An arginine on a helix of the target, a creatinase N-terminal domain-containing protein from Pseudoalteromonas, sits between glutamates from both chains of the starting antibody Fv. All structures and binding effects described here come from a prediction model, with none measured in a laboratory.

Target sequence: MLRSELKNELDQNHMDAVILSYADSNHYLAGGLDALGNYHLLTDRQGKTMTYNSLREAELVLAELGATQATFDMETAYDEMIGNVSDGHCRFVMPLNKETL

Starting Fv: VH: QVQLVQSGAEVKKPGASVKVSCKASGYTSTSPELHWVRQAPGQGLEWMGETILDSFFATYNEKFKGKATMTRDTSTSTAYMELSSLRSEDTAVYYCTIEDYLLHSLDYWGQGTLVTVSS VL: DIVMTQTPLSLSVTPGQPASISCRSSQSLQHSDGKTLLEWYLQKPGQSPKLLIYKASDRESGVPDRFSGSGSGTGFTLKISRVEAEDVGVYYCFQTLYQPYTFGGGTKLEIK

Predicted starting complex, target first:
């Protein structure tokens, strides 16, 4: 989806902001997660999925679109998952903005 | 106020390993980003990698894959970095540093832990 | 990896005089969203590094206004309008657009 479309979905609380990462990768994907559990990744105007070169870049893209937090969905190394039954992913929520006092 | 308190200096022989701890307190984020940075004597700063303190996520500077292992204990808000197969080139001050929020990258730094590797 | 090249390697400045430190990156640090992920740190003798400037030009809270950052693309400058004795130390630029994150080699500032 385009940045403007994601911004509208975030403003209406129709989606949660999401960052995706793959194991052993230095790049990230960003987008929205809908109530049905489907990912809607940011694309350029030709429909090509945008990739980001650092965690910080991906975080700032979503913060600029108005997200105050993001769900981070990470493909994990097996060593860090010893003893757990999982799909190989670590999911957690990150704040994107410093609280103003 | 955010505080990072690191374990004390270590003297090790070549081939040994060391585990540096970094206890974090006073942060407001539920999932703060913690980085490890090294500084060899008389040299500049090198970014080693980052972890998210309350998760299993870690990403490494490729230079340090196989040398460094970053872990954590969520019950004590403590990050760890283990250095394996120590060599004299691993002699450095090792800093932990935290990004609590965006826009202020490495806001808060530990005091540093000197690791000396000598025969 | 992105190479960050700082010049000069060291400088000596008479108190009250200006100082200028340059940092050049091997690739543009400006994302298509207009962000510039370039920071400046000061490490005073015997201390941990301390953030001075982020996003190339924004001063961190508590940093004196005699410090200013500028630049875009591949070329960046830290200026100190009037150097004081407390400004002694090593200055590092740092980029967070590309992983691995990389520091410049450092610039040592001394008082003449």
């Amino acid at each position: 989806m385009l940045r403007s479309e994601l911004k509208n979905e975030l403003d209406q609380n129709h989606m949660d902001a999401v960052i995706l990462s793959y194991a052993d990768s230095n790049h990230y994907l960003a987008g929205g997660l809908d109530a049905l559990g489907n990912y809607h990744l940011l694309t350029d105007r030709q429909g090509k999925t945008m990739t980001y070169n650092s965690l910080r870049e991906a975080e700032l893209v979503l913060a600029e679109l108005g997200a105050t937090q993001a769900t981070f969905d990470m493909e994990t190394a097996y060593d860090e998952m010893i003893g757990n039954v999982s799909d190989g992913h670590c999911r957690f929520v990150m704040p994107l903005n410093k609280e103003t006092l | 106020q955010v505080q990072l308190v690191q374990s004390g200096a270590e003297v090790k022989k070549p081939g040994a390993s060391v585990k540096v701890s970094c206890k974090a307190s006073g942060y407001t984020s539920t999932s703060p980003e913690l980085h490890w940075v090294r500084q060899a004597p008389g040299q500049g700063l090198e970014w080693m990698g980052e972890t998210i303190l309350d998760s299993f996520f870690a990403t490494y500077n490729e230079k340090f894959k196989g040398k460094a292992t970053m872990t954590r204990d969520t019950s004590t808000s403590t990050a760890y970095m283990e250095l394996s197969s120590l060599r004299s080139e691993d002699t450095a001050v090792y800093y932990c540093t935290i990004e609590d929020y965006l826009l202020h990258s490495l806001d808060y730094w530990g005091q540093g832990t000197l690791v000396t590797v000598s025969s | 990896d992105i190479v960050m090249t700082q010049t000069p390697l060291s400088l000596s400045v008479t108190p009250g005089q200006p100082a200028s430190i340059s940092c050049r990156s091997s690739q543009s640090l400006q994302h298509s969203d207009g962000k510039t992920l370039l920071e400046w740190y000061l490490q005073k003798p015997g201390q941990s590094p301390k953030l001075l400037i982020y996003k190339a030009s924004d001063r961190e809270s508590g940093v004196p206004d005699r410090f200013s950052g500028s630049g875009s693309g591949t070329g960046f400058t830290l200026k100190i309008s009037r150097v004081e004795a407390e400004d002694v130390g090593v200055y590092y630029c740092f980029q967070t657009l590309y992983q691995p994150y990389t520091f410049g080699g450092g610039t040592k500032l001394e008082i003449k």

Numbering runs sequentially along each chain, without an antibody scheme. Binder residues are always marked heavy or light, and all others belong to the target. The arginine, Arg56, forms salt bridges with heavy Glu99 and light Glu39. Heavy CDR2 covers a hydrophobic patch of Leu55, Met74, Phe92 and Met94, light CDR3 follows Asn53 and Ser54, and light CDR1 faces Glu57, Leu60 and Glu64. Each step modifies the reference, the best design so far.

Step 1. Logged heavy I52L, Y101K and L102N. Predicted affinity for the target: much worsened. In the reference, heavy Ile52 rests on Phe92 and Met94, heavy Tyr101 on Asn97 and Lys98, and heavy Leu102 on Glu59, Leu60 and Leu96. The variant cannot be placed reliably, so disturbed packing and repulsion between the new lysine and Lys98 remain conjectures.

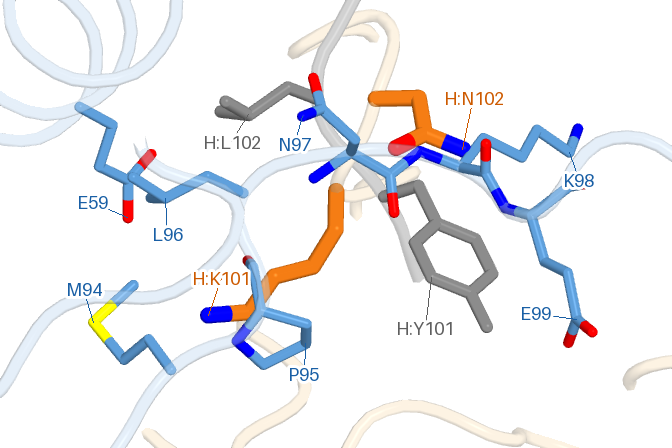
Heavy Y101K and L102N laid onto the earlier pose, with old side chains gray, new ones orange and target residues, including Glu59, Leu96 and Lys98, blue. Dashes in these pictures mark polar contacts in a single prediction; some don't hold up in repeat predictions, and the text doesn't count them.

Step 2. Heavy H104R is likely a setback. This CDR3 histidine lies against Lys98, where a longer, positively charged arginine could be unwelcome. The variant has no dependable pose to confirm that.

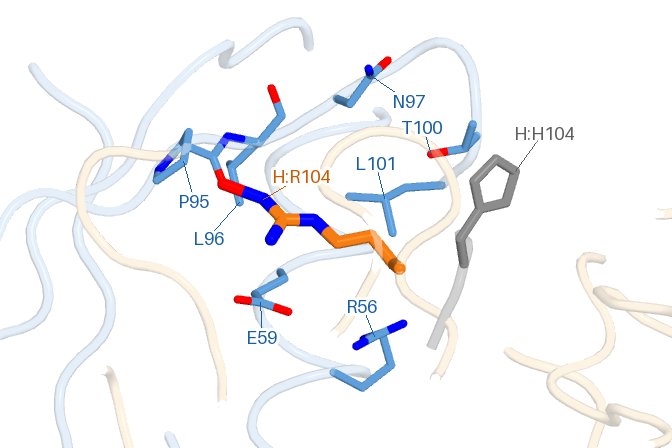
Heavy H104R with target Arg56, Glu59 and Asn97.

Step 3. The predicted effect of heavy E99Y and light L97Q on target engagement is a large reduction. Heavy Glu99 pairs with Arg56, while light Leu97 touches Glu57 and hydrogen-bonds to Ser54 through its backbone. Tyrosine removes the charge and adds bulk, which may crowd the arginine, but the new geometry is uncertain and neither substitution is isolated.

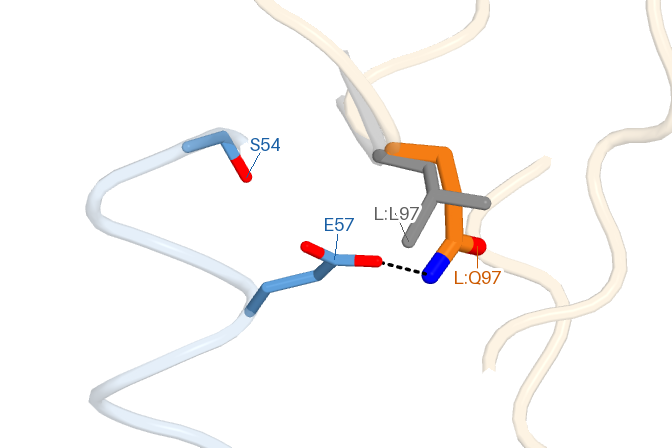
Light L97Q with target Ser54 and Glu57.

Step 4. Carrying heavy L102I, heavy Y108W and light S32A, the binder is expected to attach far less firmly. Only heavy Leu102 has substantial contacts beforehand: heavy Tyr108 has no steady partner and light Ser32 grazes Arg3. A beta-branched isoleucine may fit poorly against Leu60 and Leu96, though no reliable pose supports this.

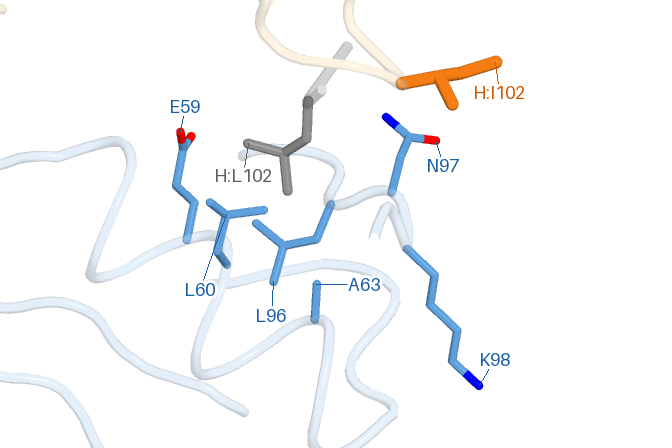
Heavy L102I with target Glu59, Leu60 and Leu96.

Step 5. Against the target, the heavy E50K and S105Q form is predicted to perform far worse than the reference. Heavy Glu50 brushes Leu55, and heavy Ser105 hydrogen-bonds to Arg56. Glutamine may be too long to keep that bond, and lysine reverses a charge beside a nonpolar residue. The variant's placement is unresolved.

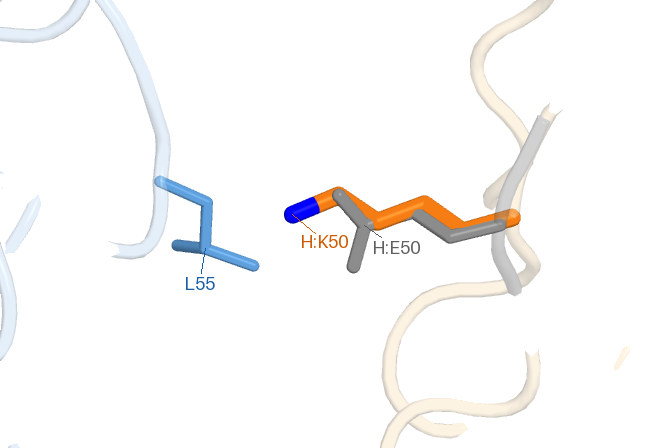
Heavy E50K laid onto the earlier pose, with target Leu55.

Step 6. Logged heavy I52S and S105H. Modelled affinity: sharply worsened. Serine offers little to replace isoleucine's cover of Phe92 and Met94, and histidine puts a ring where a small hydroxyl meets Arg56. Either could matter, but again there is no trustworthy pose.

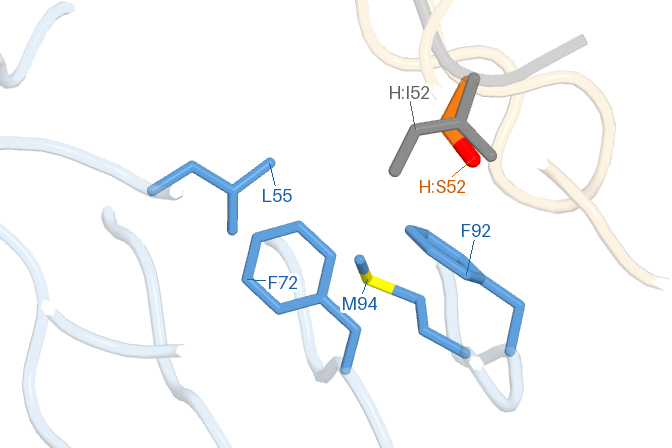
Heavy I52S laid onto the earlier pose, with target Phe72, Phe92 and Met94.

Step 7. Heavy L53P with light H31S and D33V is likely an improvement. Light Asp33 forms a salt bridge with Arg3 but sits near the like charge of Glu64; valine instead packs against Val61 and Glu64. Light Ser31 retains little of the histidine's contact with Glu57, and heavy Pro53 just reaches Phe92. Heavy Ile52 loses Met94 and heavy Phe57 loses Phe92. Trading repulsion for packing on the helix plausibly helps, although the credit cannot be divided. All three substitutions enter the reference.

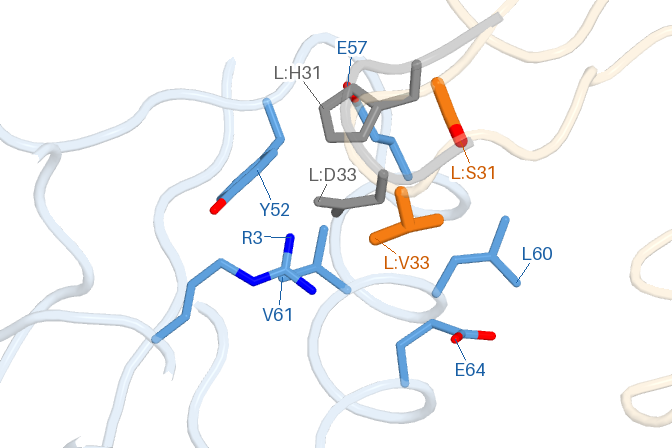
Light D33V and H31S with target Arg3, Glu57, Val61 and Glu64.

Step 8. With heavy E99Q and L102E, computed target engagement is comparable to the reference, which is kept. Heavy Gln99 exchanges the Arg56 salt bridge and the repulsion from Glu59 for hydrogen bonds to both, possibly an even trade. Heavy Leu102 has no steady contact in this reference, and its replacement lies against Lys98.

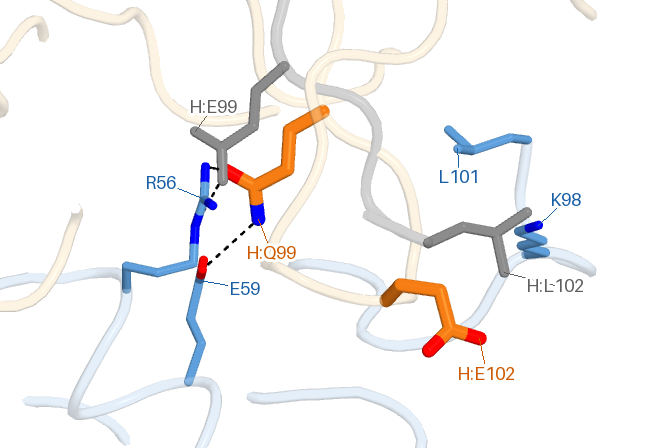
Heavy E99Q and L102E with target Arg56, Glu59 and Lys98.

Step 9. Carrying heavy D100I, the binder is predicted to attach more firmly. The aspartate has no stable partner, whereas heavy Ile100 hydrogen-bonds to Asn97 through its backbone. Heavy Tyr101 gains Thr100, heavy Ile52 regains Met94, and a backbone bond to Arg56 passes from heavy His104 to heavy Leu102. Since the new bonds use the main chain, the substitution probably works by resettling heavy CDR3. This becomes the reference.

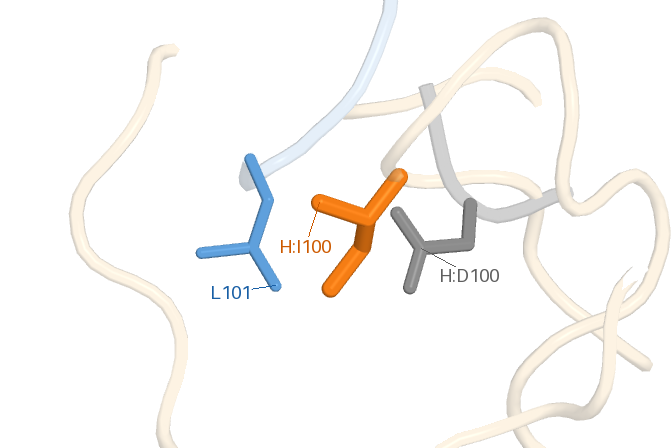
Heavy D100I with target Leu101.

Step 10. The form with heavy F57W, heavy S105K and light L97T performs worse than the reference in the model. Heavy Phe57 spans Phe72, Met74 and Phe92, but the larger tryptophan keeps only Met74. Light Thr97 holds the backbone bond to Ser54 and loses Glu57. Heavy Lys105, like the serine, only skims Arg56, and heavy Leu102 lets go of Arg56 and Leu60. New packing elsewhere, on Phe92, Pro95 and Leu101, apparently fails to compensate.

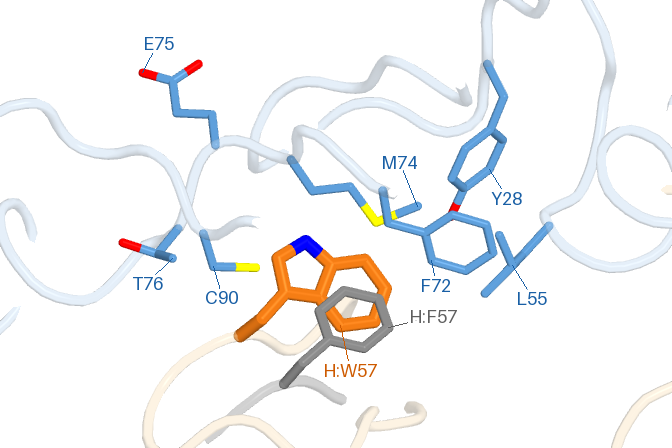
Heavy F57W with target Leu55, Phe72 and Met74.

Step 11. Logged heavy D54Y, heavy L103M and light Y101P. Predicted affinity: worsened. Heavy Tyr54 touches Phe92 as the aspartate does. Heavy Met103 keeps Arg56 and Leu60 but drops the leucine's contacts with target Lys98 and Glu99. Proline removes light Tyr101's packing on Ser54 and its bond to the Arg56 backbone, while light Gln99 loses its bond to Tyr28. A thinner hydrogen-bond network may contribute.

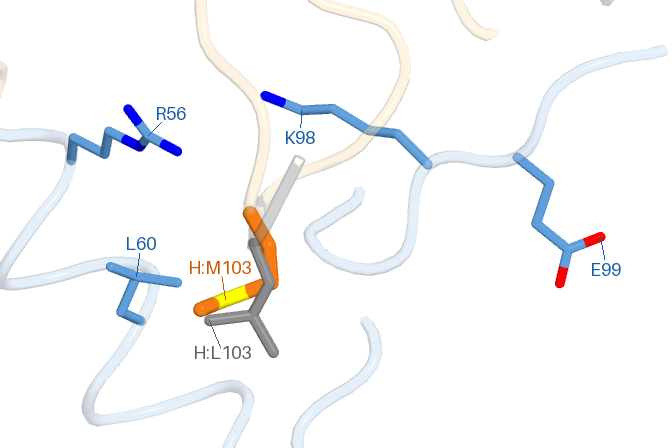
Heavy L103M with target Arg56, Leu60, Lys98 and Glu99.

Step 12. Heavy D54G with light S32Y and P100L is likely a setback. Light Ser32 now hydrogen-bonds to Arg3 and Glu57 through both side chain and backbone. Tyrosine packs against Met50, Tyr52 and Glu57 but keeps only the backbone bond to Glu57. Heavy Gly54 gives up Phe92, and light Leu100 loses the proline's faint touch on Asn26. The added packing seems a poor return for these losses.

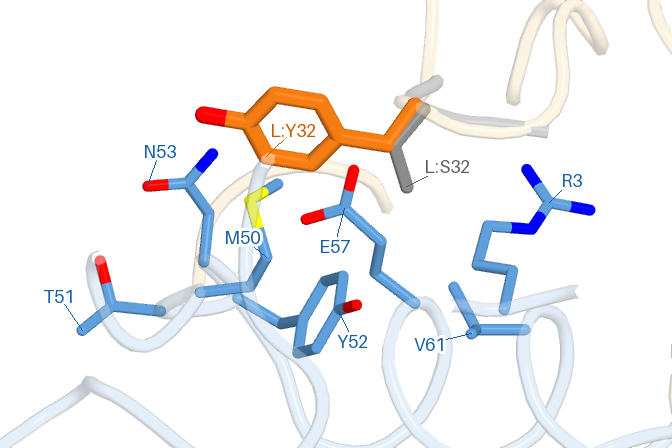
Light S32Y with target Arg3, Met50, Tyr52 and Glu57.

Step 13. Predicted effect of heavy E50F and L103E on target engagement: improved. Heavy Phe50 settles on Leu55, which the glutamate hardly reaches, giving a nonpolar residue a nonpolar partner. Heavy Glu103 keeps the backbone bond to Arg56 but sheds the leucine's packing and approaches the like charges of target Glu64 and Glu99. The phenylalanine looks the more helpful change, though it is not tested alone. Both join the reference.

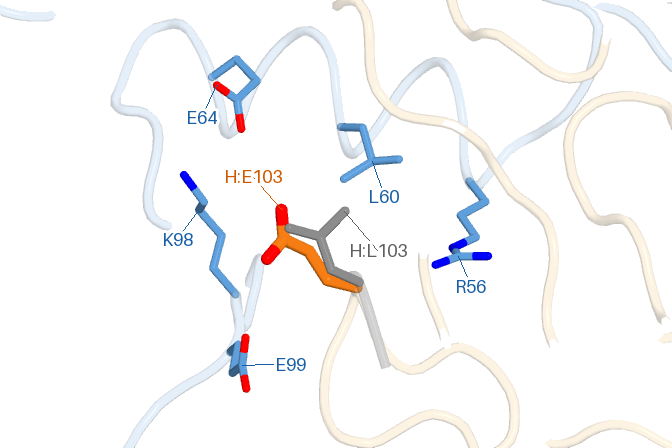
Heavy L103E with target Arg56, Leu60, Glu64 and Glu99.

Step 14. Carrying heavy I52Y, I100H and H104Y, the binder is expected to attach much less firmly. Heavy Tyr52 keeps Phe72 and Phe92 while exchanging Met94 for Met74. Heavy His100 loses a slight contact with Asn97, and heavy Tyr104 spreads over Arg56, Leu60 and Asn97, where histidine only grazes Arg56. The pose shifts, parting heavy Phe50 from Leu55 and breaking heavy Leu102's bond to Arg56. Together the bulkier residues may displace the loops.

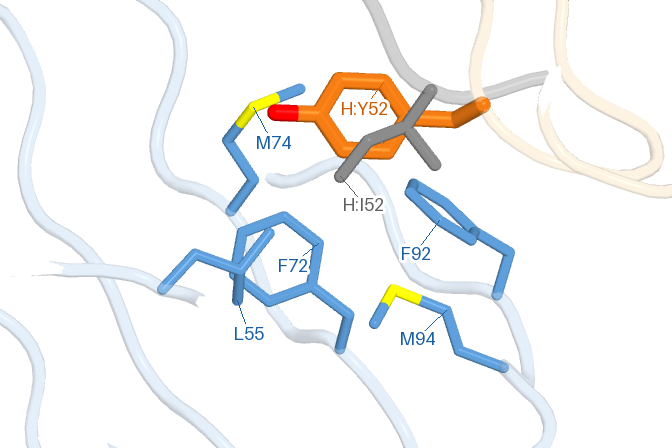
Heavy I52Y with target Phe72, Met74, Phe92 and Met94.

Step 15. The form with heavy S31F, heavy P32I and light K55Q is predicted to perform on a par with the reference. Heavy Phe31 covers Phe92, Met94 and Pro95, where serine merely brushes Pro95; the other positions have no steady contact before or after. The contacts do not explain why the extra packing earns nothing. The reference stands.

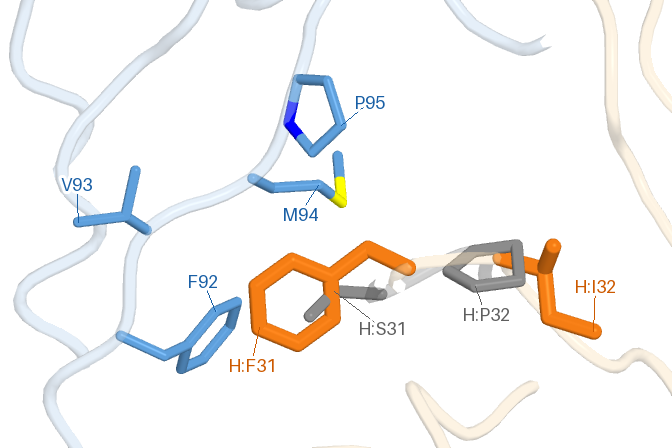
Heavy S31F and P32I with target Phe92, Met94 and Pro95.

Step 16. Logged heavy L102W, E103Q and H104N. Computed affinity: worsened. Heavy Trp102 reaches Leu60, Ala63 and Leu96 and bonds to the Leu96 backbone, but lacks the leucine's backbone bonds to Arg56 and Asn97. Heavy Gln103 also releases Arg56, and heavy Asn104 only grazes Lys98. Lost main-chain anchoring may outweigh the restored salt bridge from heavy Glu99 to Arg56.

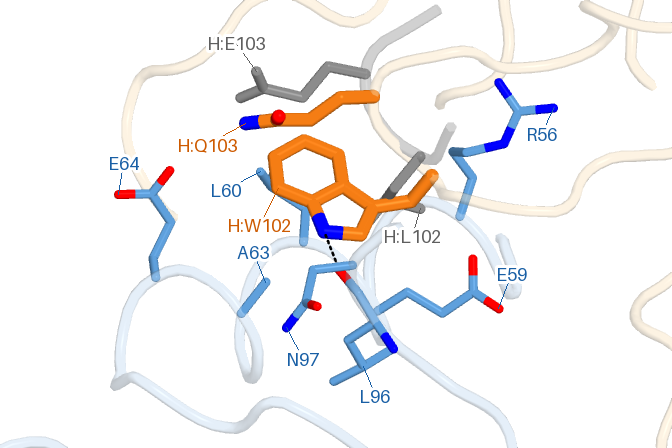
Heavy L102W and E103Q with target Arg56, Leu60, Leu96 and Asn97.

Step 17. Heavy F50I with light K35I and Y101L is likely a wash, and is not carried forward. Heavy Ile50 scarcely reaches Leu55, light Leu101 leaves Ser54, and light Ile35 loses both the salt bridge to Glu64 and the repulsion from Lys98. Gains elsewhere, including heavy Glu99 pairing with Arg56 and heavy Pro53 resting on Phe92, may balance the losses.

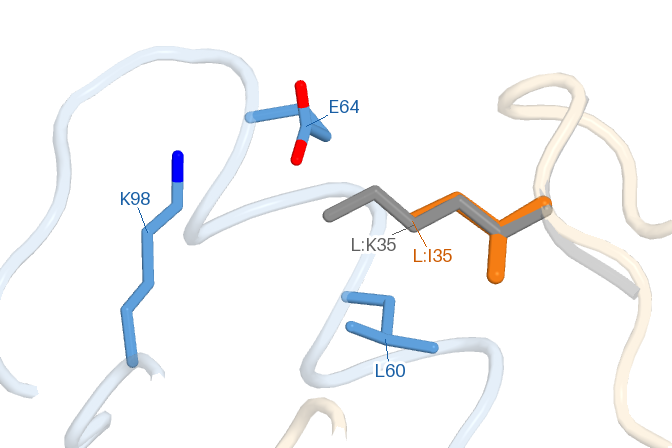
Light K35I with target Leu60, Glu64 and Lys98.

Step 18. With heavy H104N alone, predicted target engagement is reduced relative to the reference. Histidine and asparagine both make only glancing contact with Arg56, so the contacts leave this unexplained. A role for histidine in shaping the loop would fit the arginine and tyrosine variants too.

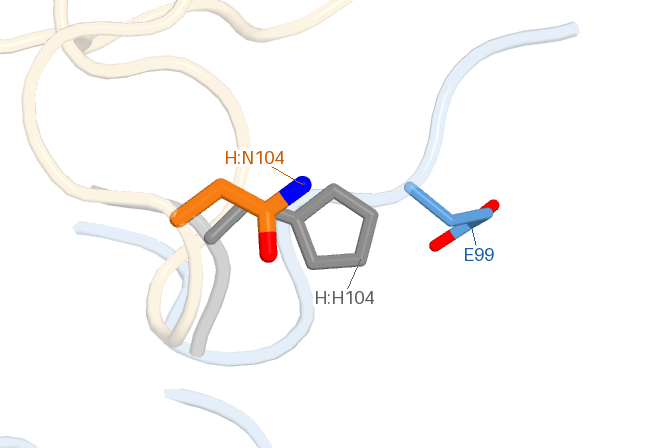
Heavy H104N with target Glu99.

The best design is the reference from step 13, which carries heavy E50F, L53P, D100I and L103E with light H31S and D33V. It is predicted to bind far better than the starting Fv, and its interface is modelled with confidence.

Final Fv: VH: QVQLVQSGAEVKKPGASVKVSCKASGYTSTSPELHWVRQAPGQGLEWMGFTIPDSFFATYNEKFKGKATMTRDTSTSTAYMELSSLRSEDTAVYYCTIEIYLEHSLDYWGQGTLVTVSS VL: DIVMTQTPLSLSVTPGQPASISCRSSQSLQSSVGKTLLEWYLQKPGQSPKLLIYKASDRESGVPDRFSGSGSGTGFTLKISRVEAEDVGVYYCFQTLYQPYTFGGGTKLEIK

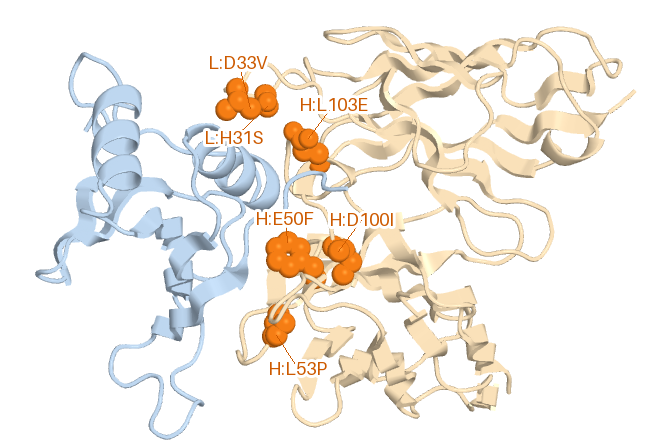
The whole final complex, with the target pale blue, the binder pale orange and side chains that differ from the start as orange spheres.

The predictions favor a binder that surrounds Arg56 with polar partners: a carboxylate at light 39, a hydrogen bond from light Thr96, and the backbone of heavy 102 and 103. In that heavy loop, single substitutions support isoleucine over aspartate at heavy 100, and histidine over arginine or asparagine at heavy 104. Glutamine appears tolerable at heavy 99.

On the hydrophobic patch, they favor heavy Phe50 against Leu55, heavy Ile52 against Phe72, Phe92 and Met94, and heavy Phe57 against Met74. On the light chain, they favor a small hydroxyl at light 32 for Arg3 and Glu57, and a compact nonpolar residue at light 33 for Leu60 and Val61. Light Leu97 and light Gln99 hold the stretch around Ser54. These preferences rest on combined substitutions or persistent contacts, so they are less certain.

With the same caution, the predictions argue against replacing heavy Ile52 or heavy Asp54, enlarging heavy Ser105, or putting large rings at heavy 99, heavy 102 or light 32. Extra bulk is generally disfavored when it costs existing hydrogen bonds to Arg56, Glu57 or Asn97.